Student: The target is a DUF1850 domain-containing protein from Oceanospirillales, possibly just one domain of it: MLRNLLLLVCLSAPQVAANDYWLVINPDASALQKRIALHEGDGWCLHWQHSVAGFTVKDCFRIDAGRLLLESSHQPDFAAGLGHIEGRGVQVSDGRGGYWIRDINSPLPHNSMRLRVGSKEVNHRLVFDDLNKISLSEPFANQGIELYLQPRTEN

The starting design is a 79-residue minibinder: MLTEEEQEVYEKFKKAVKEFAKESGLNNVEIELVNLKVEPEFSAGVFLIKTKKAVIKARVYGDPIDSIKGWDLPPEDIK

Backbone model:
């Protein structure tokens, strides 16, 4: 009886591209862009807090098939209708005076958005899936920026 | 249809949205209010920034104005 049936070595194509995209922070008032290496399927949230009322707003994004999606949003109850996109997402109370709108999954045209960055007290910041944080308010308080997704070239 | 207090907030937000559009490189814009909420602790508004090429949805939180965020709307979302 043959004992040495050679197991076919899997013809697994290694996954191409470990770092598939740049998330680019393009400030209006600075000569230098910042770029964050991300992969397909990675996500982050934009957090900020109101300087007087103290509530926090979160808008969360995902890279899906090379598209920048707005995936979910958390807002105070009194503002819940302002972010709603008809026919998208499920509103879920957080039990503490806020709402999530989950499963929005709206692609942003041109894979981009613009933001007037708040003060250091407002503390606009990116919070990534791995819990790394990048402050926007520290370097760019009171400035306009563009955030956009761009393919990352190998090498 | 806006109360006096709402009108004051609206004018402040519209001015900020016009500045945001200018900073974004947009010219000859028309600014349209979509929704406005004025609460004791804060105010918020949604505007459309209309150009010949695109419509940008802008969301403003105040007072004070702490956040303005905008992105283009795809054609199917403009109605």
């Amino acid at each position: 009886m043959l004992r040495n049936l050679l197991l076919l070595v899997c013809l697994s194509a290694p996954q191409v591209a470990a770092n598939d995209y740049w998330l680019v922070i393009n400030p209006d008032a600075s000569a230098l862009q910042k770029r964050i290496a991300l992969h397909e399927g990675d996500g982050w949230c934009l957090h900020w807090q109101h300087s007087v009322a103290g509530f926090t707003v979160k808008d969360c994004f995902r890279i899906d098939a090379g598209r920048l999606l707005l995936e979910s949003s958390h807002q105070p109850d009194f503002a819940a209708g302002l972010g709603h996109i008809e026919g998208r997402g499920v509103q879920v109370s957080d039990g503490r005076g806020g709402y999530w709108i989950r499963d929005i999954n709206s692609p942003l045209p041109h894979n981009s958005m613009r933001l007037r960055v708040g003060s250091k007290e407002v503390n606009h910041r990116l919070v990534f899936d791995d819990l790394n944080k990048i402050s926007l308010s520290e370097p760019f308080a009171n400035q306009g920026i563009e955030l956009y997704l761009q393919p990352r070239t190998e090498n | 249809m806006l109360t006096e207090e709402e009108q004051e907030v609206y004018e402040k937000f519209k001015k900020a949205v016009k500045e945001f559009a200018k900073e974004s490189g947009l010219n000859n814009v028309e600014i349209e209010l979509v929704n406005l909420k004025v609460e004791p602790e804060f105010s918020a508004g949604v505007f459309l920034i209309k150009t010949k090429k695109a419509v940008i949805k802008a969301r403003v939180y105040g007072d004070p104005i702490d956040s303005i965020k905008g992105w283009d709307l795809p054609p199917e979302d403009i109605k």

Where does it sit?

Tutor: Across several target strands and neighboring loops. The binder's fourth strand pairs with the target's backbone at R114 and R116, while its sheet meets the target's W48, H50, F78 and L82. Every structure and effect on binding here comes from computation rather than experiment.

Student: For binding to the target, is G70M an upgrade or a downgrade?

Tutor: A large predicted upgrade. Glycine, on the fourth strand, offers only a backbone hydrogen bond to the target's R114. Methionine keeps it and lays a side chain against that arginine, probably covering its nonpolar stem. Binder F20 also gains contact with target G144, and binder K37 with target F78. This candidate becomes the best design so far.

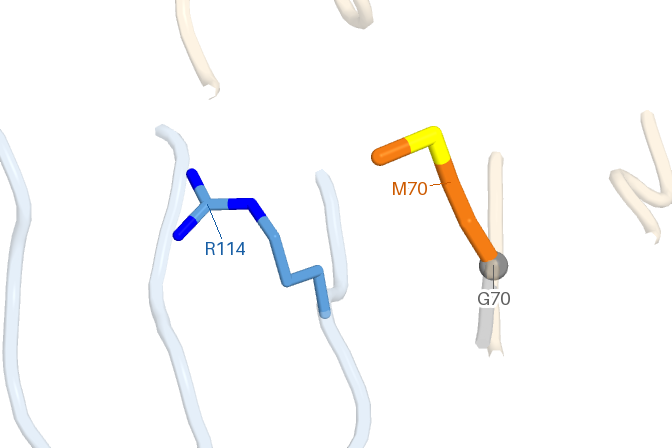
G70M beside target R114, with the old side chain gray, the new one orange and target residues blue. Here and below, any dashes link polar atoms that lie close in one sampled model; a bond that most other predictions lack is treated as absent in the text.

Student: Is the K57L candidate predicted to be the better binder?

Tutor: No, comparable. This third-strand lysine only grazes the target's G83 and I85, and leucine merely grazes I85, so the added hydrophobicity seems to find little use. Binder K37 loses target F78. Lysine stays.

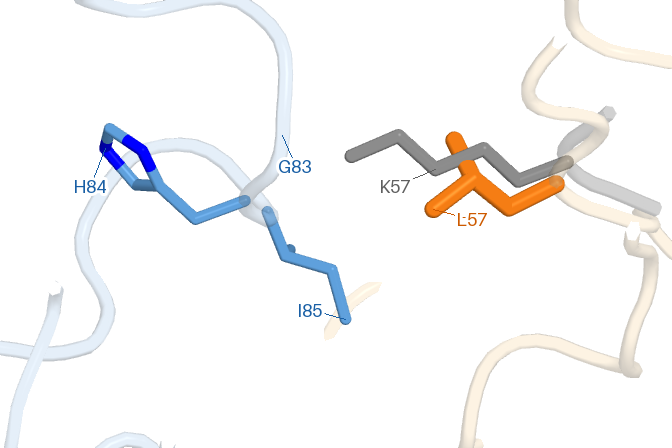
K57L with target G83, H84 and I85.

Student: Tell me whether M70Y binds better or worse than the best design so far.

Tutor: Far worse, by prediction. Tyrosine keeps the backbone bond and packing with target R114 and even adds a hydrogen bond to it. Binder K37 loses target F78, but that also happens harmlessly with K57L, so the contacts don't explain the drop. Perhaps a rigid ring fits less comfortably than flexible methionine, which stays.

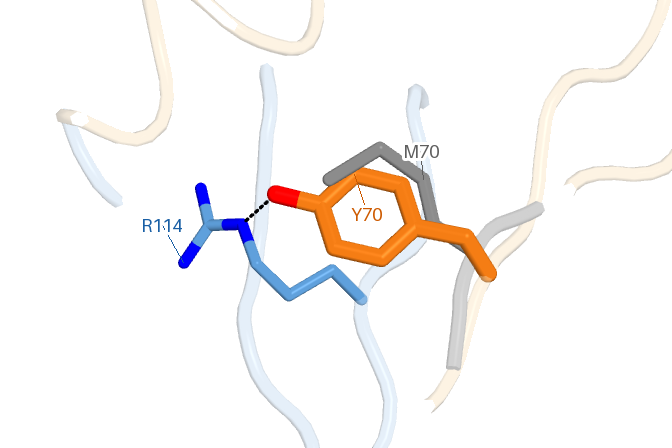
M70Y beside target R114.

Student: Would F42I bind the target less well?

Tutor: No, it is expected to bind about as well. On the second strand, isoleucine meets the same target residues as phenylalanine, H50, F55 and F78, and binder A44 now reaches F78 too. This aromatic patch apparently accepts a nonpolar partner without a ring. The edit isn't kept.

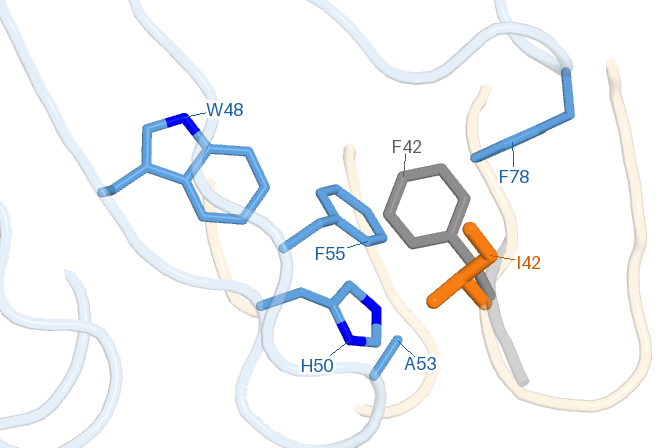
F42I among target H50, F55 and F78.

Student: Might R59Q make this a weaker binder?

Tutor: Stronger, in fact, as modelled. This third-strand arginine forms a salt bridge with target D59 in the starting design, but in the best design so far it only brushes target Q75 and L82. Glutamine likewise brushes target Q75 and G83, and binder K69 stops touching target M113. The contacts offer no clear reason, though shedding a poorly paired charge may help. R59Q is carried forward with G70M.

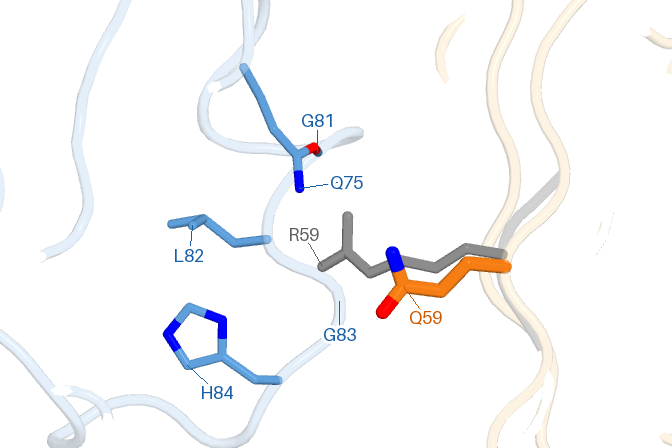
R59Q with target Q75, L82 and G83.

Student: Sort the combination of F20N, Y61R and D72N: stronger, weaker or no change?

Tutor: Predicted much weaker. Beforehand, F20 on the first helix rests against target R114, L115, R116 and G144. Y61 on the third strand meets target W48 and hydrogen-bonds to Q75, and D72 on the fourth touches target P109. The candidate can't be placed reliably, so its contacts are unknown. Losing the aromatic rings plausibly hurts, but no single edit can be blamed, and none is kept.

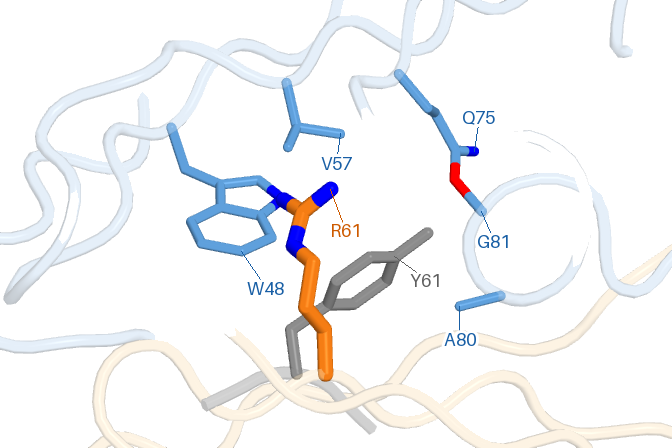
Y61R laid onto the earlier design's pose, with target W48, V57 and Q75.

Student: Are S24E, A44F and D77M together an upgrade or a downgrade?

Tutor: A steep computed downgrade. On the first helix, E24 replaces serine's hydrogen bond to target R114 with a salt bridge, but sits near the like-charged target D28. On the second strand, F44 reaches target L82, where alanine has no steady partner. In the loop, M77 touches target E86 instead of pairing with R88, and binder E76 loses its bridge to R88 too. Binder D66 also leaves target W48. Poorer charge matching may outweigh the new packing, though the edits aren't separated. All are dropped.

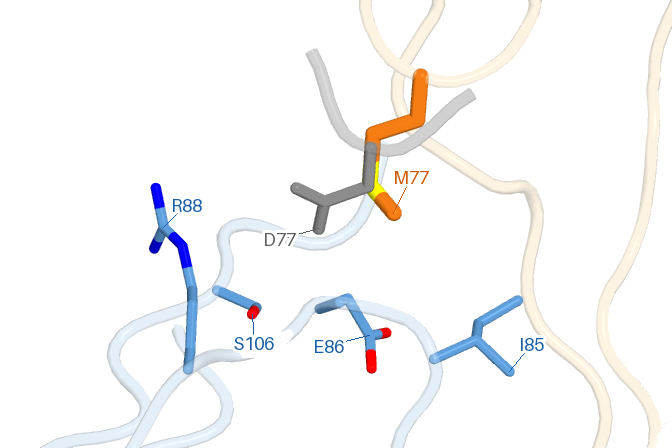
D77M with target I85, E86 and R88.

Student: Is a candidate with K57N, M70V and D77V predicted to bind better?

Tutor: No, far worse. In the best design so far, K57 hydrogen-bonds to the backbone of target G83; asparagine leans on target I85 instead. V70 keeps the backbone bond to target R114 but loses the packing. V77 has no steady partner, the loop's salt bridges to target R88 vanish, and binder P74 leaves target P109. Any of these losses could contribute, and nothing is carried forward.

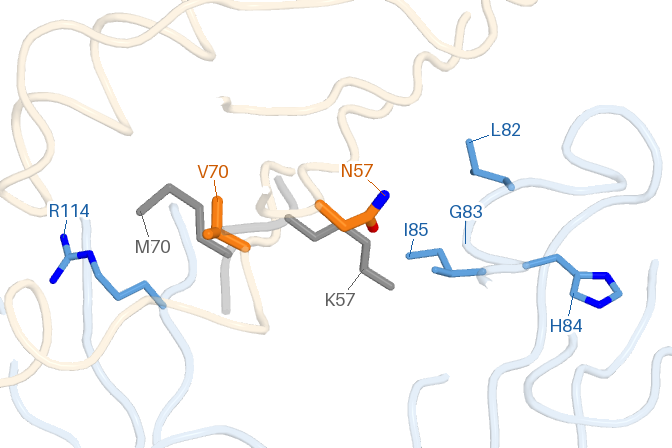
M70V and K57N with target G83, I85 and R114.

Student: Does K69L leave binding better or worse?

Tutor: Neither; predicted binding is about equal. This fourth-strand lysine forms a salt bridge with target D59, whereas leucine nestles against target L46, M113 and L115. Nonpolar packing seems to repay the lost charge pair without exceeding it. The best design so far is unchanged.

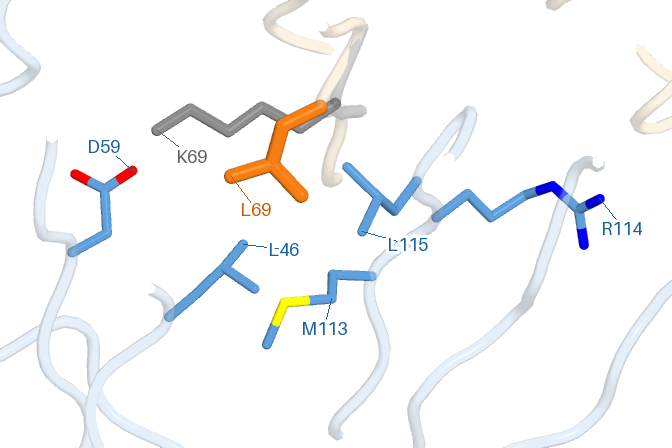
K69L with target L46, D59, M113 and L115.

Student: Would L73M bind less well?

Tutor: No, about as well in the model. This loop leucine skims target P109, and methionine skims both that proline and target I85, so neither seems buried enough to matter. Binder F20 loses target G144 at no evident cost. Leucine stays.

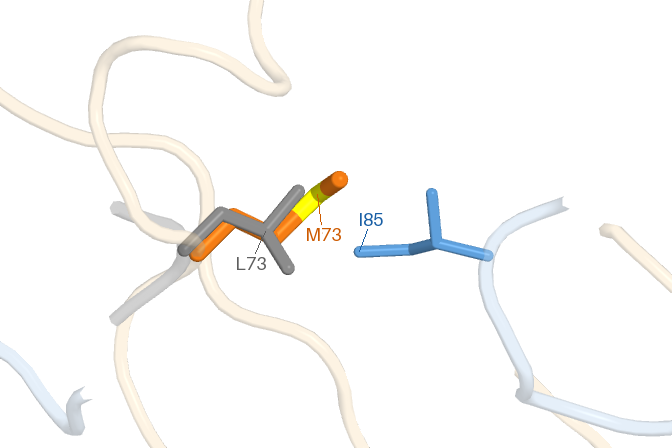
L73M near target I85.

Student: I wonder whether K57T, G62S and K69Q together weaken binding.

Tutor: Yes, the prediction is much weaker. T57 loses lysine's hydrogen bond to target G83. In a loop, S62 packs and hydrogen-bonds with target H50, which glycine hardly reaches. Q69 touches target M113 but reduces the salt bridge with target D59 to a hydrogen bond, and binder E76 loses its bridge to target R88. New hydrogen bonds evidently don't guarantee a gain, but the responsible edit is unclear. None is kept.

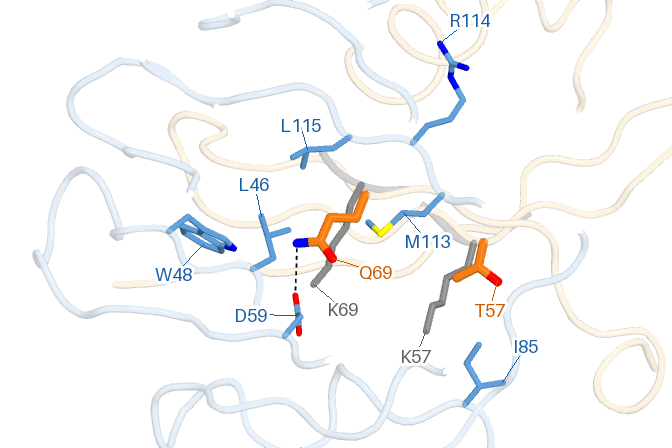
K69Q and K57T with target D59, I85 and M113.

Student: Which bin takes L73I: stronger, weaker or no change?

Tutor: No predicted change. Isoleucine, like leucine, makes only glancing contact with target P109. Along with L73M, this suggests a peripheral position that tolerates similar nonpolar shapes. Leucine remains.

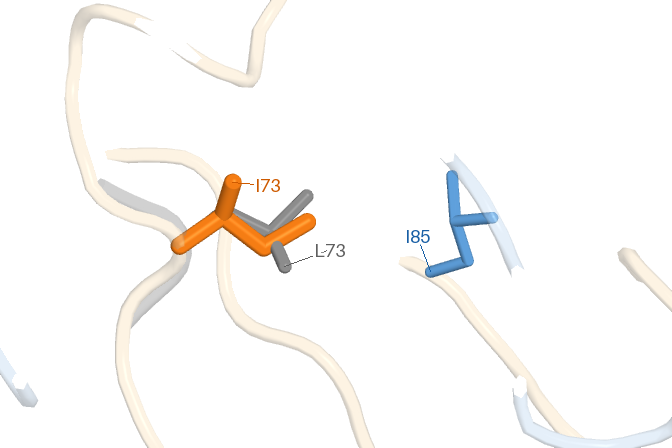
L73I near target I85.

Student: Is M70I an upgrade or a downgrade?

Tutor: A predicted downgrade. Isoleucine preserves the backbone bond to target R114 but, like valine, loses the side-chain packing. Branching close to the backbone suits strands, yet these residues probably lack methionine's reach. Nearby contacts appear, including binder W71 with target F61, while binder P74 leaves target P109 and the loop's salt bridges to target R88 break. Methionine stays.

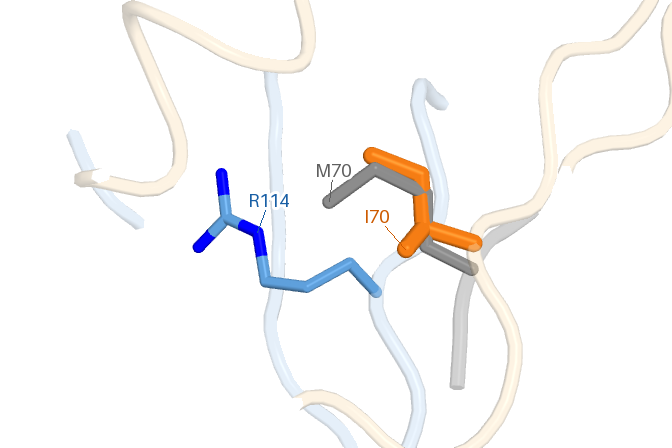
M70I beside target R114.

Student: Are N35F, F42S and K69V together predicted to give a better binder?

Tutor: No, a far worse one. On the first strand, F35 reaches target A79 and G81, where asparagine has no steady contact. S42 touches target H50 and F78 in place of phenylalanine's H50 and F55, but offers much less nonpolar surface. V69 gives up the salt bridge to target D59 and scarcely reaches the patch that leucine contacts. Shrinking positions 42 and 69 is a plausible cause, though neither edit is isolated. All are set aside.

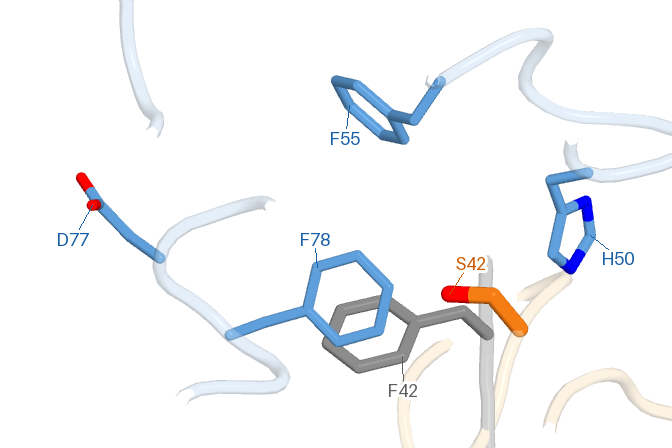
F42S with target H50, F55 and F78.

Student: Would D66H bind less well than the best design so far?

Tutor: No, computed binding is similar. On the fourth strand, histidine retains aspartate's contacts with target W48 and V122 and its hydrogen bonds to the backbone and side chain of target S51. It adds target H50, and binder Y61 gains target V57, without evident benefit. Hydrogen bonding may matter more here than negative charge. Aspartate stays.

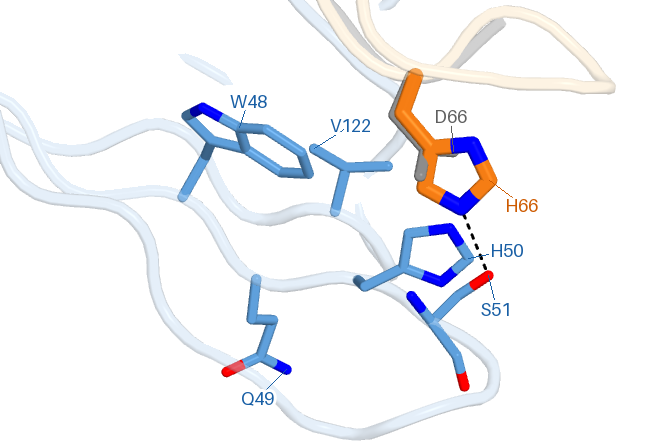
D66H with target W48, H50, S51 and V122.

Student: Could you tell me if Q59R, K69L and W71Y together make a weaker binder?

Tutor: They make a stronger one, according to the prediction. Where glutamine only brushes the target, the restored R59 forms a salt bridge with target D59. L69 gives up lysine's bridge to that aspartate and settles against target M113 and L115. On the fourth strand, Y71 retains tryptophan's contacts with target L70, L108 and M113, and binder F42 gains target A79.

K69L alone is neutral, and arginine trails glutamine while K69 is present, so the edits may cooperate, with arginine taking over the charge pair as leucine adds packing. W71Y could also contribute, as it isn't tested alone. All three are kept.

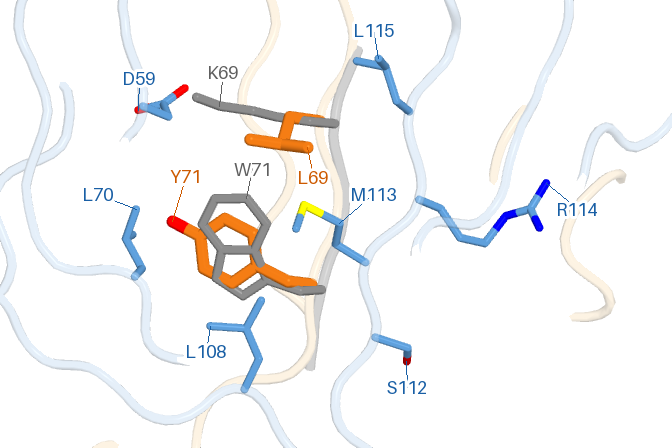
W71Y and K69L with target D59, L70, L108, M113 and L115.

Student: Which design is best overall?

Tutor: That candidate, which has a confidently modelled interface and is predicted to bind far better than the start. It differs by G70M, K69L and W71Y, with position 59 back at arginine: MLTEEEQEVYEKFKKAVKEFAKESGLNNVEIELVNLKVEPEFSAGVFLIKTKKAVIKARVYGDPIDSILMYDLPPEDIK

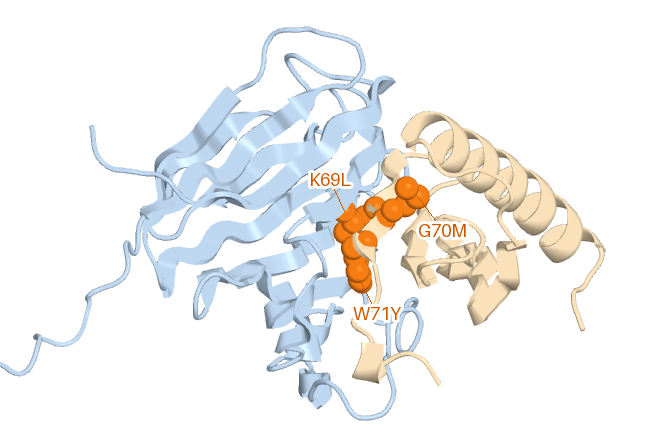
The final complex, with the target pale blue, the binder pale orange and side chains differing from the start as orange spheres.

Student: What does this target want from a binder?

Tutor: The predictions favor a strand paired through binder I68 and M70 with target R116 and R114. Position 70 gives the clearest lesson: long, flexible methionine beats glycine, tyrosine and isoleucine. They also favor a positive partner for target D59, best supplied here by binder R59, alongside leucine at 69 and an aromatic at 71 against the nonpolar patch around target M113.

Binder position 42 accepts phenylalanine or isoleucine, and 66 accepts aspartate or histidine bonded to target S51, while similar nonpolar swaps at 73 offer little. Less certainly, because the evidence comes from combined edits, the predictions favor keeping the binder's aromatic F20 and Y61, and its acidic E76 and D77 beside target R88. With the same caution, they argue against small side chains at 42 and 69, or an acid close to target D28.